# Designing a minibinder against a cytochrome c domain-containing protein from Myxococcia

Target sequence: MLLLPTMSNLAKADPEPKRPPPEAYALHCSGCHRLDGRGIPGIAPDLREIGVLLDVDGGRDYLGRVPGVAQAPVGDADLAALLNWVLTEIAHAPPDPAYTAREIAKLRAHPLRDPLAARRALLDPKP

Starting binder sequence: MSEEERERVIRYLDRLAREVMERQLGKMLRNMEYHLDRGVSAEDLIRAIGELLVEVGEHFFPEDEEAKRKALREFLRRLARESREVIRRWRRRQ

Here is the predicted structure of the unmutated complex.
């Protein structure tokens, strides 16, 4: 009796896999930021360059409060995983510590009303 | 990989691609008036959305030309129809 080769992990019994962060990114972020994160001039910033915000006081909070992130139609744990993935894989700036569902819940409860003003304040803080 | 597993993966990718196109087209159309108010031209917005749809098609259907063509035809027709309604509504408010 001949046995067919077994494919690793492709024969899993779960017919509806959880959304891995690259798929969640395609579903929720790529319309404005494109599949590679490059953005669209005048519409959405280049995500490949946002890692510098992690080095600025308040920048970590800003990234969880921007309307595109805070108001994404996903749960807190999935949003944390998505944001960690974007920062790690697109921006090459893994957050330390990683975002958690609990932190994201707190941040997204208060979406920024004026993200341009908030970004400006982060990049030109007053003494 | 068995033929059954390959067919299952292909169906999954088709479903994902269509869901990406559906969600991102809807989001961009809902935000279109916001960008028009800020001076982005309607032509540039329609071009950007159309380029996104093509990019998604190329990424998810790289070797399935028929599935790609069918999905792109459906979503580009929707872009043309629905963007026209958004622009007309926006112009009446001006």
């Amino acid at each position: 009796m001949l046995l067919l080769p077994t494919m690793s992990n492709l024969a899993k019994a779960d017919p509806e896999p959880k959304r891995p962060p690259p798929e969640a990114y395609a579903l929720h972020c790529s319309g404005c930021h494109r599949l590679d994160g490059r953005g669209i001039p005048g519409i959405a910033p280049d995500l490949r360059e946002i890692g510098v915000l992690l080095d600025v006081d308040g920048g970590r909070d800003y990234l969880g409060r921007v309307p595109g992130v805070a108001q994404a139609p996903v749960g807190d744990a999935d949003l944390a995983a998505l944001l960690n993935w974007v920062l790690t894989e697109i921006a090459h700036a893994p957050p330390d510590p990683a975002y958690t569902a609990r932190e994201i819940a707190k941040l997204r409860a208060h979406p920024l009303r004026d993200p341009l003003a908030a970004r400006r304040a982060l990049l030109d803080p007053k003494p | 990989m068995s033929e059954e597993e390959r067919e299952r993966v292909i169906r999954y990718l088709d479903r994902l691609a269509r869901e990406v196109m559906e969600r991102q087209l809807g989001k961009m159309l809902r935000n279109m008036e916001y960008h028009l108010d800020r001076g982005v031209s309607a032509e540039d917005l329609i071009r950007a959305i159309g380029e996104l749809l093509v990019e998604v098609g190329e990424h998810f259907f790289p070797e399935d030309e028929e599935a790609k063509r069918k999905a792109l035809r459906e979503f580009l027709r929707r872009l043309a129809r629905e963007s026209r309604e958004v622009i007309r509504r926006w112009r009446r408010r001006q």

All structures and binding outcomes here come from computational prediction, and none has been measured.

## F60Y

The first substitution replaces F60, in the binder's second helix, with tyrosine. The starting design has no reliably modelled position on the target, so F60 has no known partner.

The result is a predicted gain, and this variant becomes the template, the best design so far, against which the next edit is judged. Y60 only grazes target A26. Its added hydroxyl may suit a partly exposed site, but so slight a contact does not explain the gain.

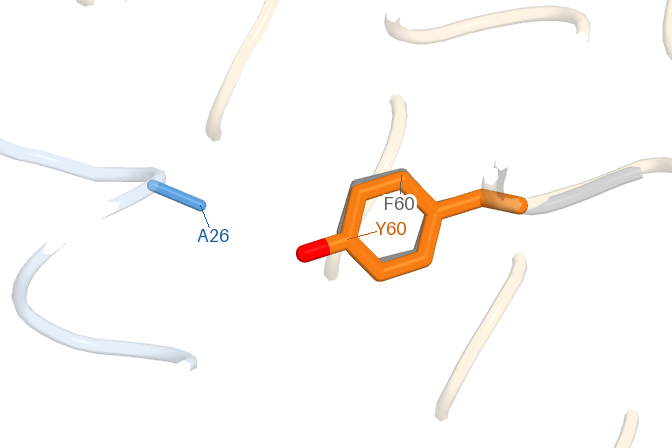
F60Y beside target A26, with the old side chain in gray, the new one in orange and target residues in blue. These views use one predicted model apiece and draw its polar contacts as dashes; the text goes by what most predictions agree on, which may be fewer bonds.

## M28Q

M28, in the binder's first helix, rests against target G31. Glutamine offers similar length with a polar amide tip.

Predicted binding is reduced, and the template stays as it is. The variant has no dependable placement on the target. Glutamine may give up methionine's nonpolar contact without putting its amide where it can hydrogen bond.

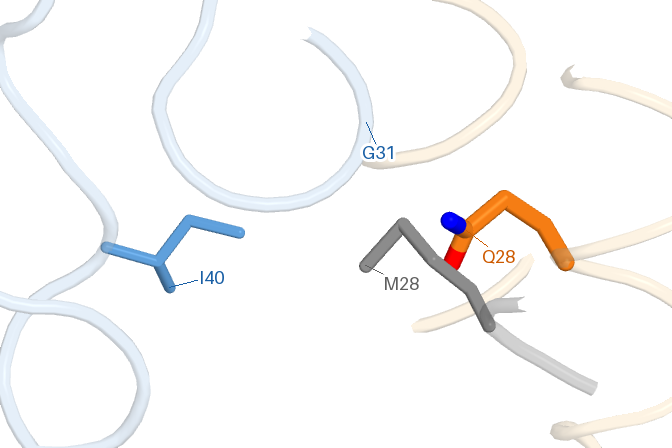
M28Q with target G31 and I40.

## E51K

Binder E51, in the second helix, forms a salt bridge with target R34. Lysine reverses its charge.

This variant is expected to be a weaker binder and is dropped. Its position on the target is uncertain, but the likely cause is that an attractive pair becomes two neighboring positive charges.

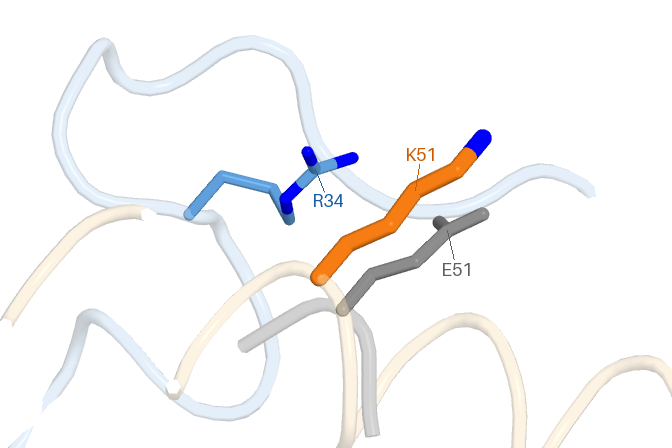
E51K with target R34.

## R23M + L52R

Binder R23, in the first helix, makes a salt bridge with target E16 and lies against target L27. Binder L52, in the second helix, covers target S30 and G31.

Together the substitutions give a large predicted loss and are discarded. No clear binding arrangement emerges. Methionine cannot keep the salt bridge, and arginine brings charge to a close-packed spot near target R34, so either could be responsible.

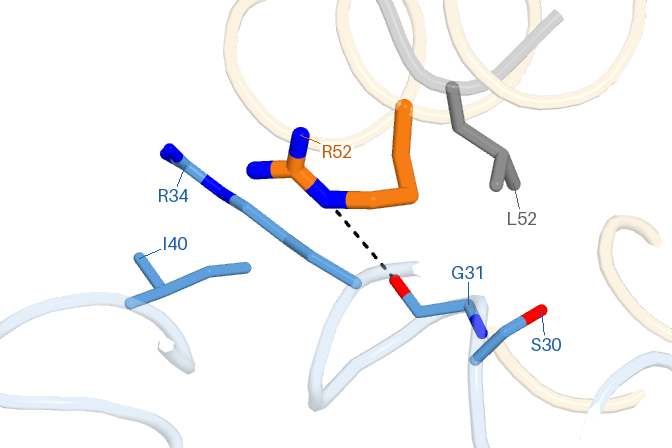
L52R with target S30, G31, R34 and I40.

## H35G

H35, in the binder's first helix, touches target I43. Glycine removes the side chain altogether.

The variant is predicted to bind worse, so H35 stays. The complex is no longer modelled with confidence. Glycine probably leaves target I43 less covered, and its flexibility may also loosen the helix.

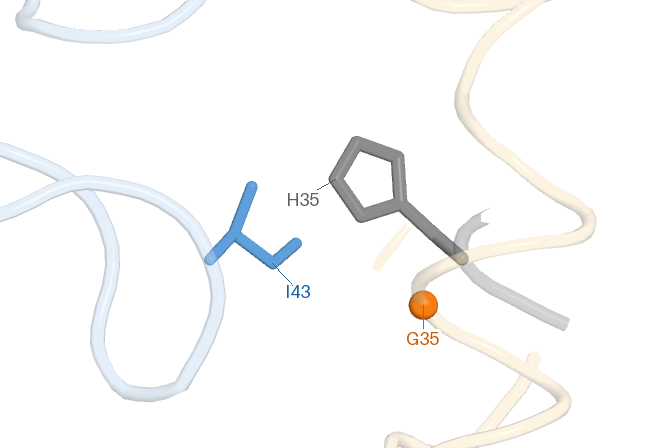
H35G with target I43.

## E19N

Binder E19, in the first helix, forms a salt bridge with target R19 and leans on target L27. Asparagine is shorter and neutral.

Predicted binding is sharply reduced, and the substitution is rejected. With the binder's placement unresolved, the reason is an inference: asparagine lacks both the charge to pair with the arginine and the length to lie along the leucine.

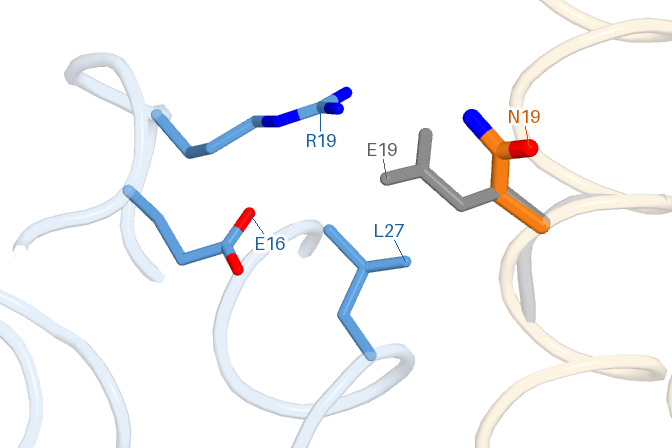
E19N, overlaid on the template's pose, with target E16, R19 and L27.

## E19P + Y60P

Proline replaces a residue in each binder helix: E19, the partner of target R19 and L27, and Y60, which just brushes target A26.

The pair is predicted to bind far worse and is not kept. The model finds no convincing way to seat it. Proline lacks the backbone NH that a helix uses for hydrogen bonding, so either helix could be distorted, and the salt bridge is forfeited too. These effects cannot be separated.

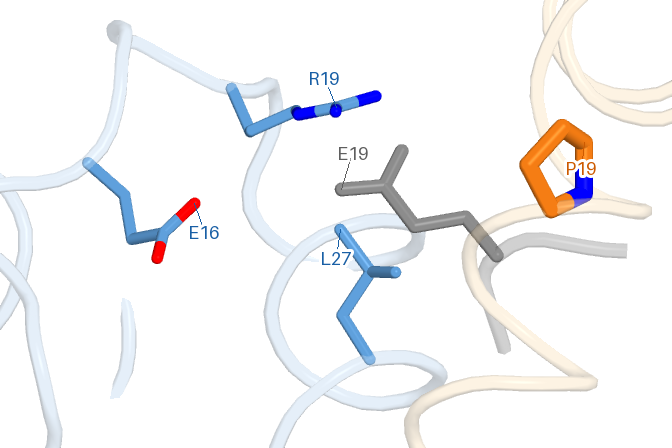
E19P, overlaid on the template's pose, with target E16, R19 and L27.

## Q24L

Q24, in the binder's first helix, hydrogen bonds to the backbone of target L27 and G31 and sits against G31. Leucine is roughly as large but nonpolar.

The outcome is a predicted loss, leaving the template in place. The variant's contacts cannot be assigned reliably. Leucine has no hydrogen-bonding groups on its side chain, so it probably leaves this stretch of target backbone without a partner.

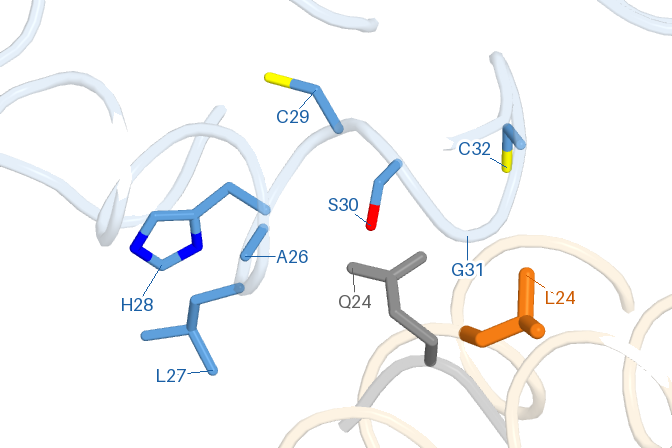
Q24L with the target segment from A26 to C32.

## Q24R

The same binder glutamine, with its hydrogen bonds to the backbone of target L27 and G31, now becomes arginine.

This variant is expected to be a much weaker binder, and Q24 is retained. No trustworthy model of the complex results. Arginine can donate hydrogen bonds, but it is longer and charged. Taken with Q24L, this suggests that the site needs a neutral polar group of about glutamine's size.

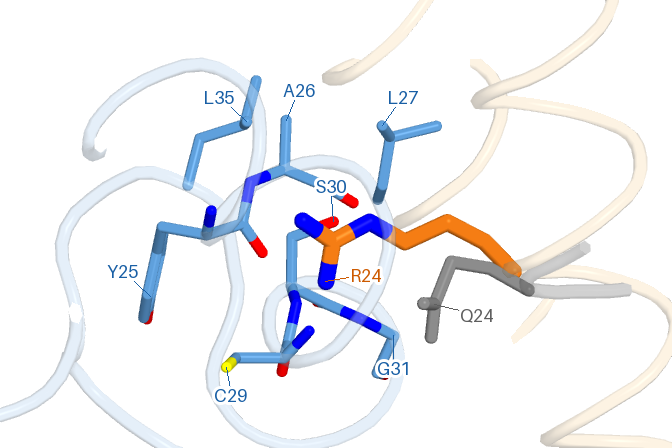
Q24R, overlaid on the template's pose, with nearby target residues including L27, S30 and G31.

## E19D + R38Q

Binder E19, which pairs with target R19 and touches L27, is shortened to aspartate. Binder R38, late in the first helix and without a consistent target partner, becomes glutamine.

Predicted binding is reduced, and neither substitution is adopted. The binder's position is again unclear. Aspartate keeps the charge but may not reach as well, which would fit the other results at position 19, although R38Q could also contribute.

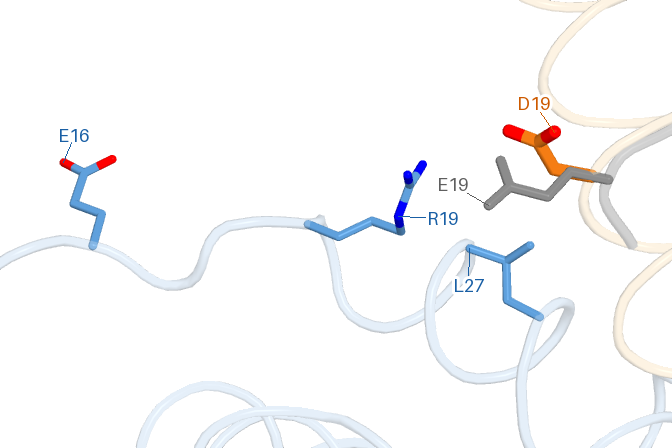
E19D with target E16, R19 and L27.

## V20I + H59K

V20, in the binder's first helix, sits against target A26 and L27. H59, in the second, touches target L35.

The variant is predicted to bind better and becomes the template. I20 and K59 keep the same partners. Nearby, binder E55 loses its contact with target L35 and an unfavorable approach to the like-charged target D36. Isoleucine's extra carbon may fill the nonpolar patch better, and less repulsion may help, but neither substitution can be credited alone.

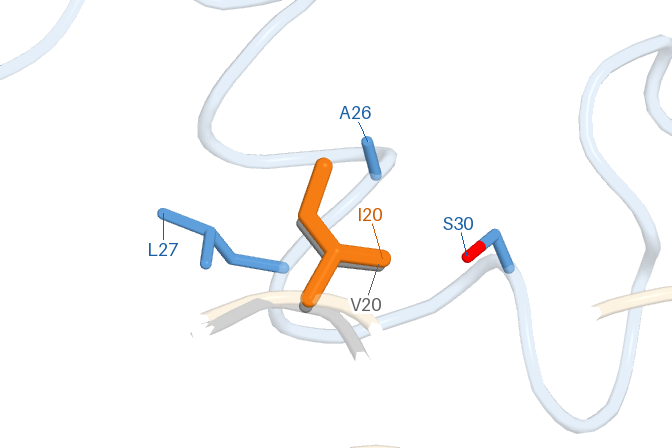
V20I with target A26, L27 and S30.

## M28N

In the current template, binder M28 makes only glancing contact with target G31 and C32. Asparagine puts a short amide in its place.

Predicted binding is improved, and N28 is carried forward. It hydrogen bonds to the backbone of target G31. Binder Q24 trades its backbone hydrogen bonds for one to target S30, while binder L52 shifts from target S30 toward R34. The shorter amide seems better placed than glutamine's, although M28Q was tried on an earlier template.

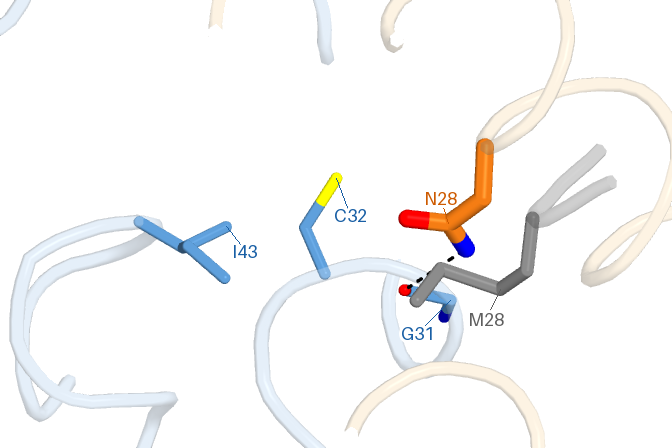
M28N with target G31, C32 and I43.

## R23Y

Binder R23 now lies along target L27, without its earlier salt bridge. Tyrosine substitutes a neutral aromatic ring.

A large predicted loss follows, so R23 remains. The variant cannot be positioned with confidence. The ring may fit poorly where a flexible chain lay, or the positive charge may matter, as it is also missing from R23M + L52R.

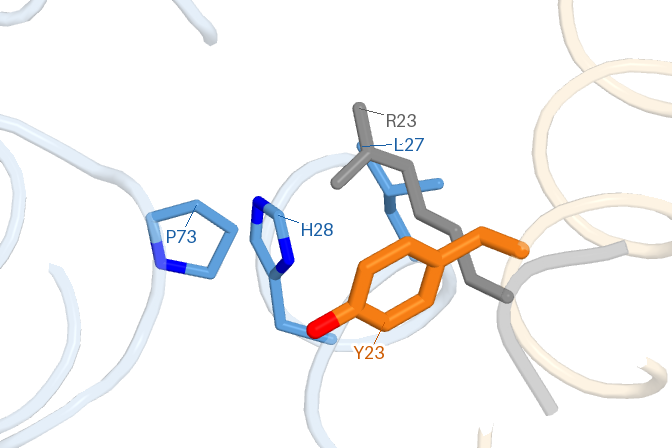
R23Y with target L27, H28 and P73.

## I20L

Binder I20 is in contact with target A26 and L27. Leucine has the same atoms but branches one carbon farther from the backbone.

Predicted binding is greatly reduced, and the template keeps I20. The modelled complex becomes unreliable. Since valine and isoleucine are both accommodated, this patch appears to prefer a side chain that branches close to the helix.

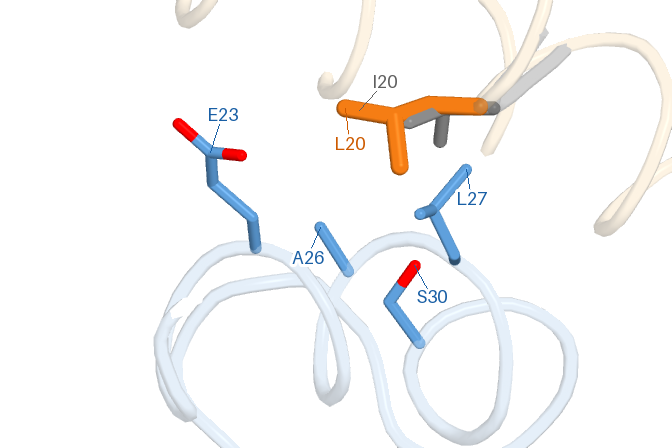
I20L, overlaid on the template's pose, with target E23, A26, L27 and S30.

## R38A

Binder R38, which has no lasting contact with the target in this template, is trimmed to alanine.

Predicted binding is essentially unchanged, and the template is kept. A38 also finds no regular partner. The arginine appears to contribute little at this stage, and alanine is comfortable in a helix.

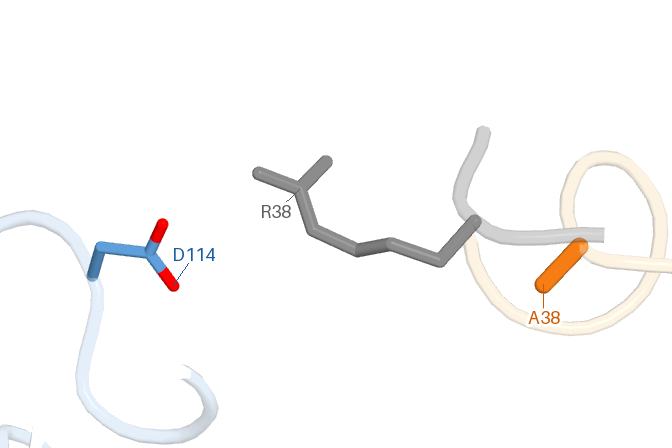
R38A with target D114.

## I20F

Phenylalanine replaces binder I20 against target A26 and L27.

The variant is predicted to bind much worse and is set aside. It has no well-defined seat on the target. The ring is probably too bulky, and like leucine it lacks the early branch. Shape seems to matter here as well as hydrophobicity.

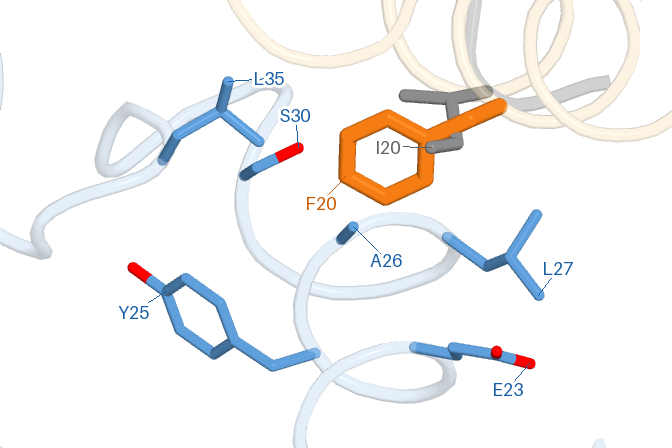
I20F, overlaid on the template's pose, with nearby target residues including A26, L27 and S30.

## V40M + L45M

Binder V40, in the loop between the helices, and L45, in the second helix, both touch target I43. Each becomes methionine.

The combination brings a large predicted loss and is not carried forward. M40 still reaches target I43, but M45 no longer engages the target consistently, and binder L52 gains a contact with target S30. Flexible methionines may enclose I43 less snugly than branched side chains, though the share of each is unknown.

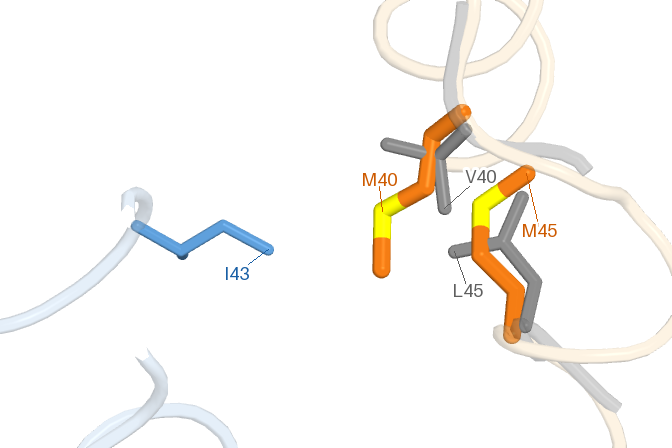
V40M + L45M with target I43, the template overlaid on the variant's pose.

## N28Y

Binder N28 hydrogen bonds to the backbone of target G31. Tyrosine is also polar at its tip but much larger.

This variant is expected to be a weaker binder, so N28 stays. Y28 makes no sustained target contact. Binder Q24 returns from target S30 to the backbone of L27 and G31, and binder L52 leaves target G31 and R34 for S30. Of the residues tried at position 28, only asparagine seems to put a donor at the right distance.

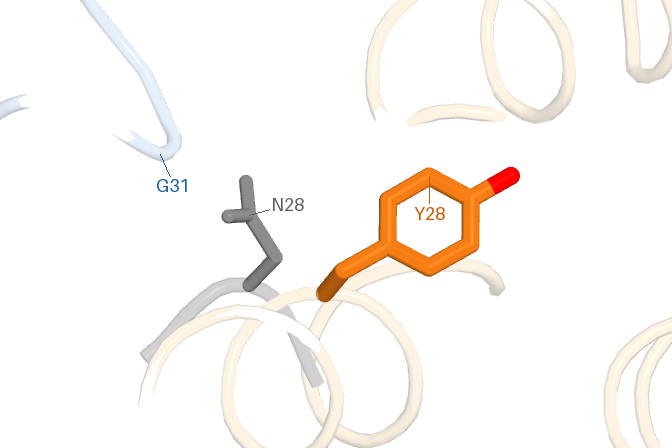
N28Y with target G31.

## L52F

Binder L52 touches target G31, R34 and I40. Phenylalanine supplies a broader, flatter nonpolar surface.

The result is a large predicted gain, and the variant becomes the template. F52 lies over target S30 and G31. Binder Q24 gives up its hydrogen bond to target S30, bonds to the backbone of target L27 and H28, and settles against L27. Glycine's lack of a side chain probably lets the ring lie close to the target, and the adjustment at Q24 may add to the benefit.

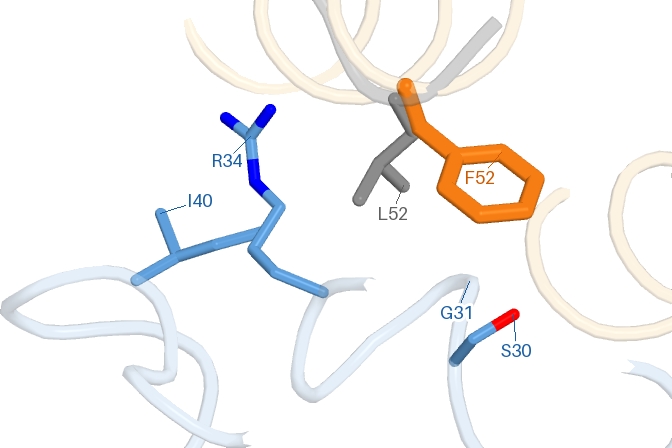
L52F with target S30, G31, R34 and I40.

## Final design

The best design overall carries V20I + M28N + L52F + H59K + F60Y. It is predicted to bind far better than the start, and its interface is modelled with confidence.

Final binder sequence: MSEEERERVIRYLDRLAREIMERQLGKNLRNMEYHLDRGVSAEDLIRAIGEFLVEVGEKYFPEDEEAKRKALREFLRRLARESREVIRRWRRRQ

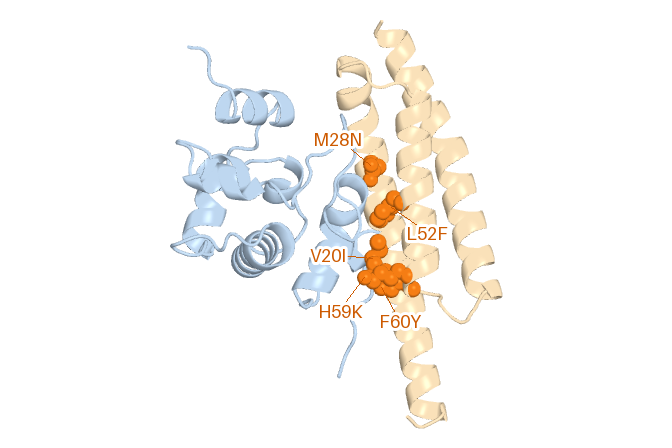
The final complex, with the target in pale blue, the binder in pale orange and side chains that differ from the start as orange spheres.

## What this target wants from a binder

The predictions favor a close fit around the target segment from A26 to G31. Binder position 20 suits a compact, early-branching side chain against target A26 and L27, and position 52 suits an aromatic ring over target S30 and G31. The target's backbone here calls for neutral amides of particular lengths, glutamine at binder position 24 and asparagine at 28.

Around this center, the predictions favor glutamates at binder positions 19 and 51, facing target R19 and R34, and arginine at 23 along target L27. Binder H35, V40 and L45 are best kept around target I43.

Other contacts in the final model are less well tested. Binder Y12 and L16 meet target E23, binder K27 bonds to the backbone of target H28 and G68, and binder Y34 engages target D114 to L116. Binder A48 touches target I40, and binder E55 and K59 flank target L35. Salt bridges join binder E55 to target R38 and binder R38 to target D114, although the binder's R38 was dispensable in an earlier template.

The predictions argue against leucine or phenylalanine at binder position 20, leucine or arginine at 24, glutamine or tyrosine at 28, tyrosine at 23, loss of the acid at 19 and positive charge at 51. They also disfavor glycine at 35, paired methionines at 40 and 45, and, on evidence from a double substitution, prolines in the helices.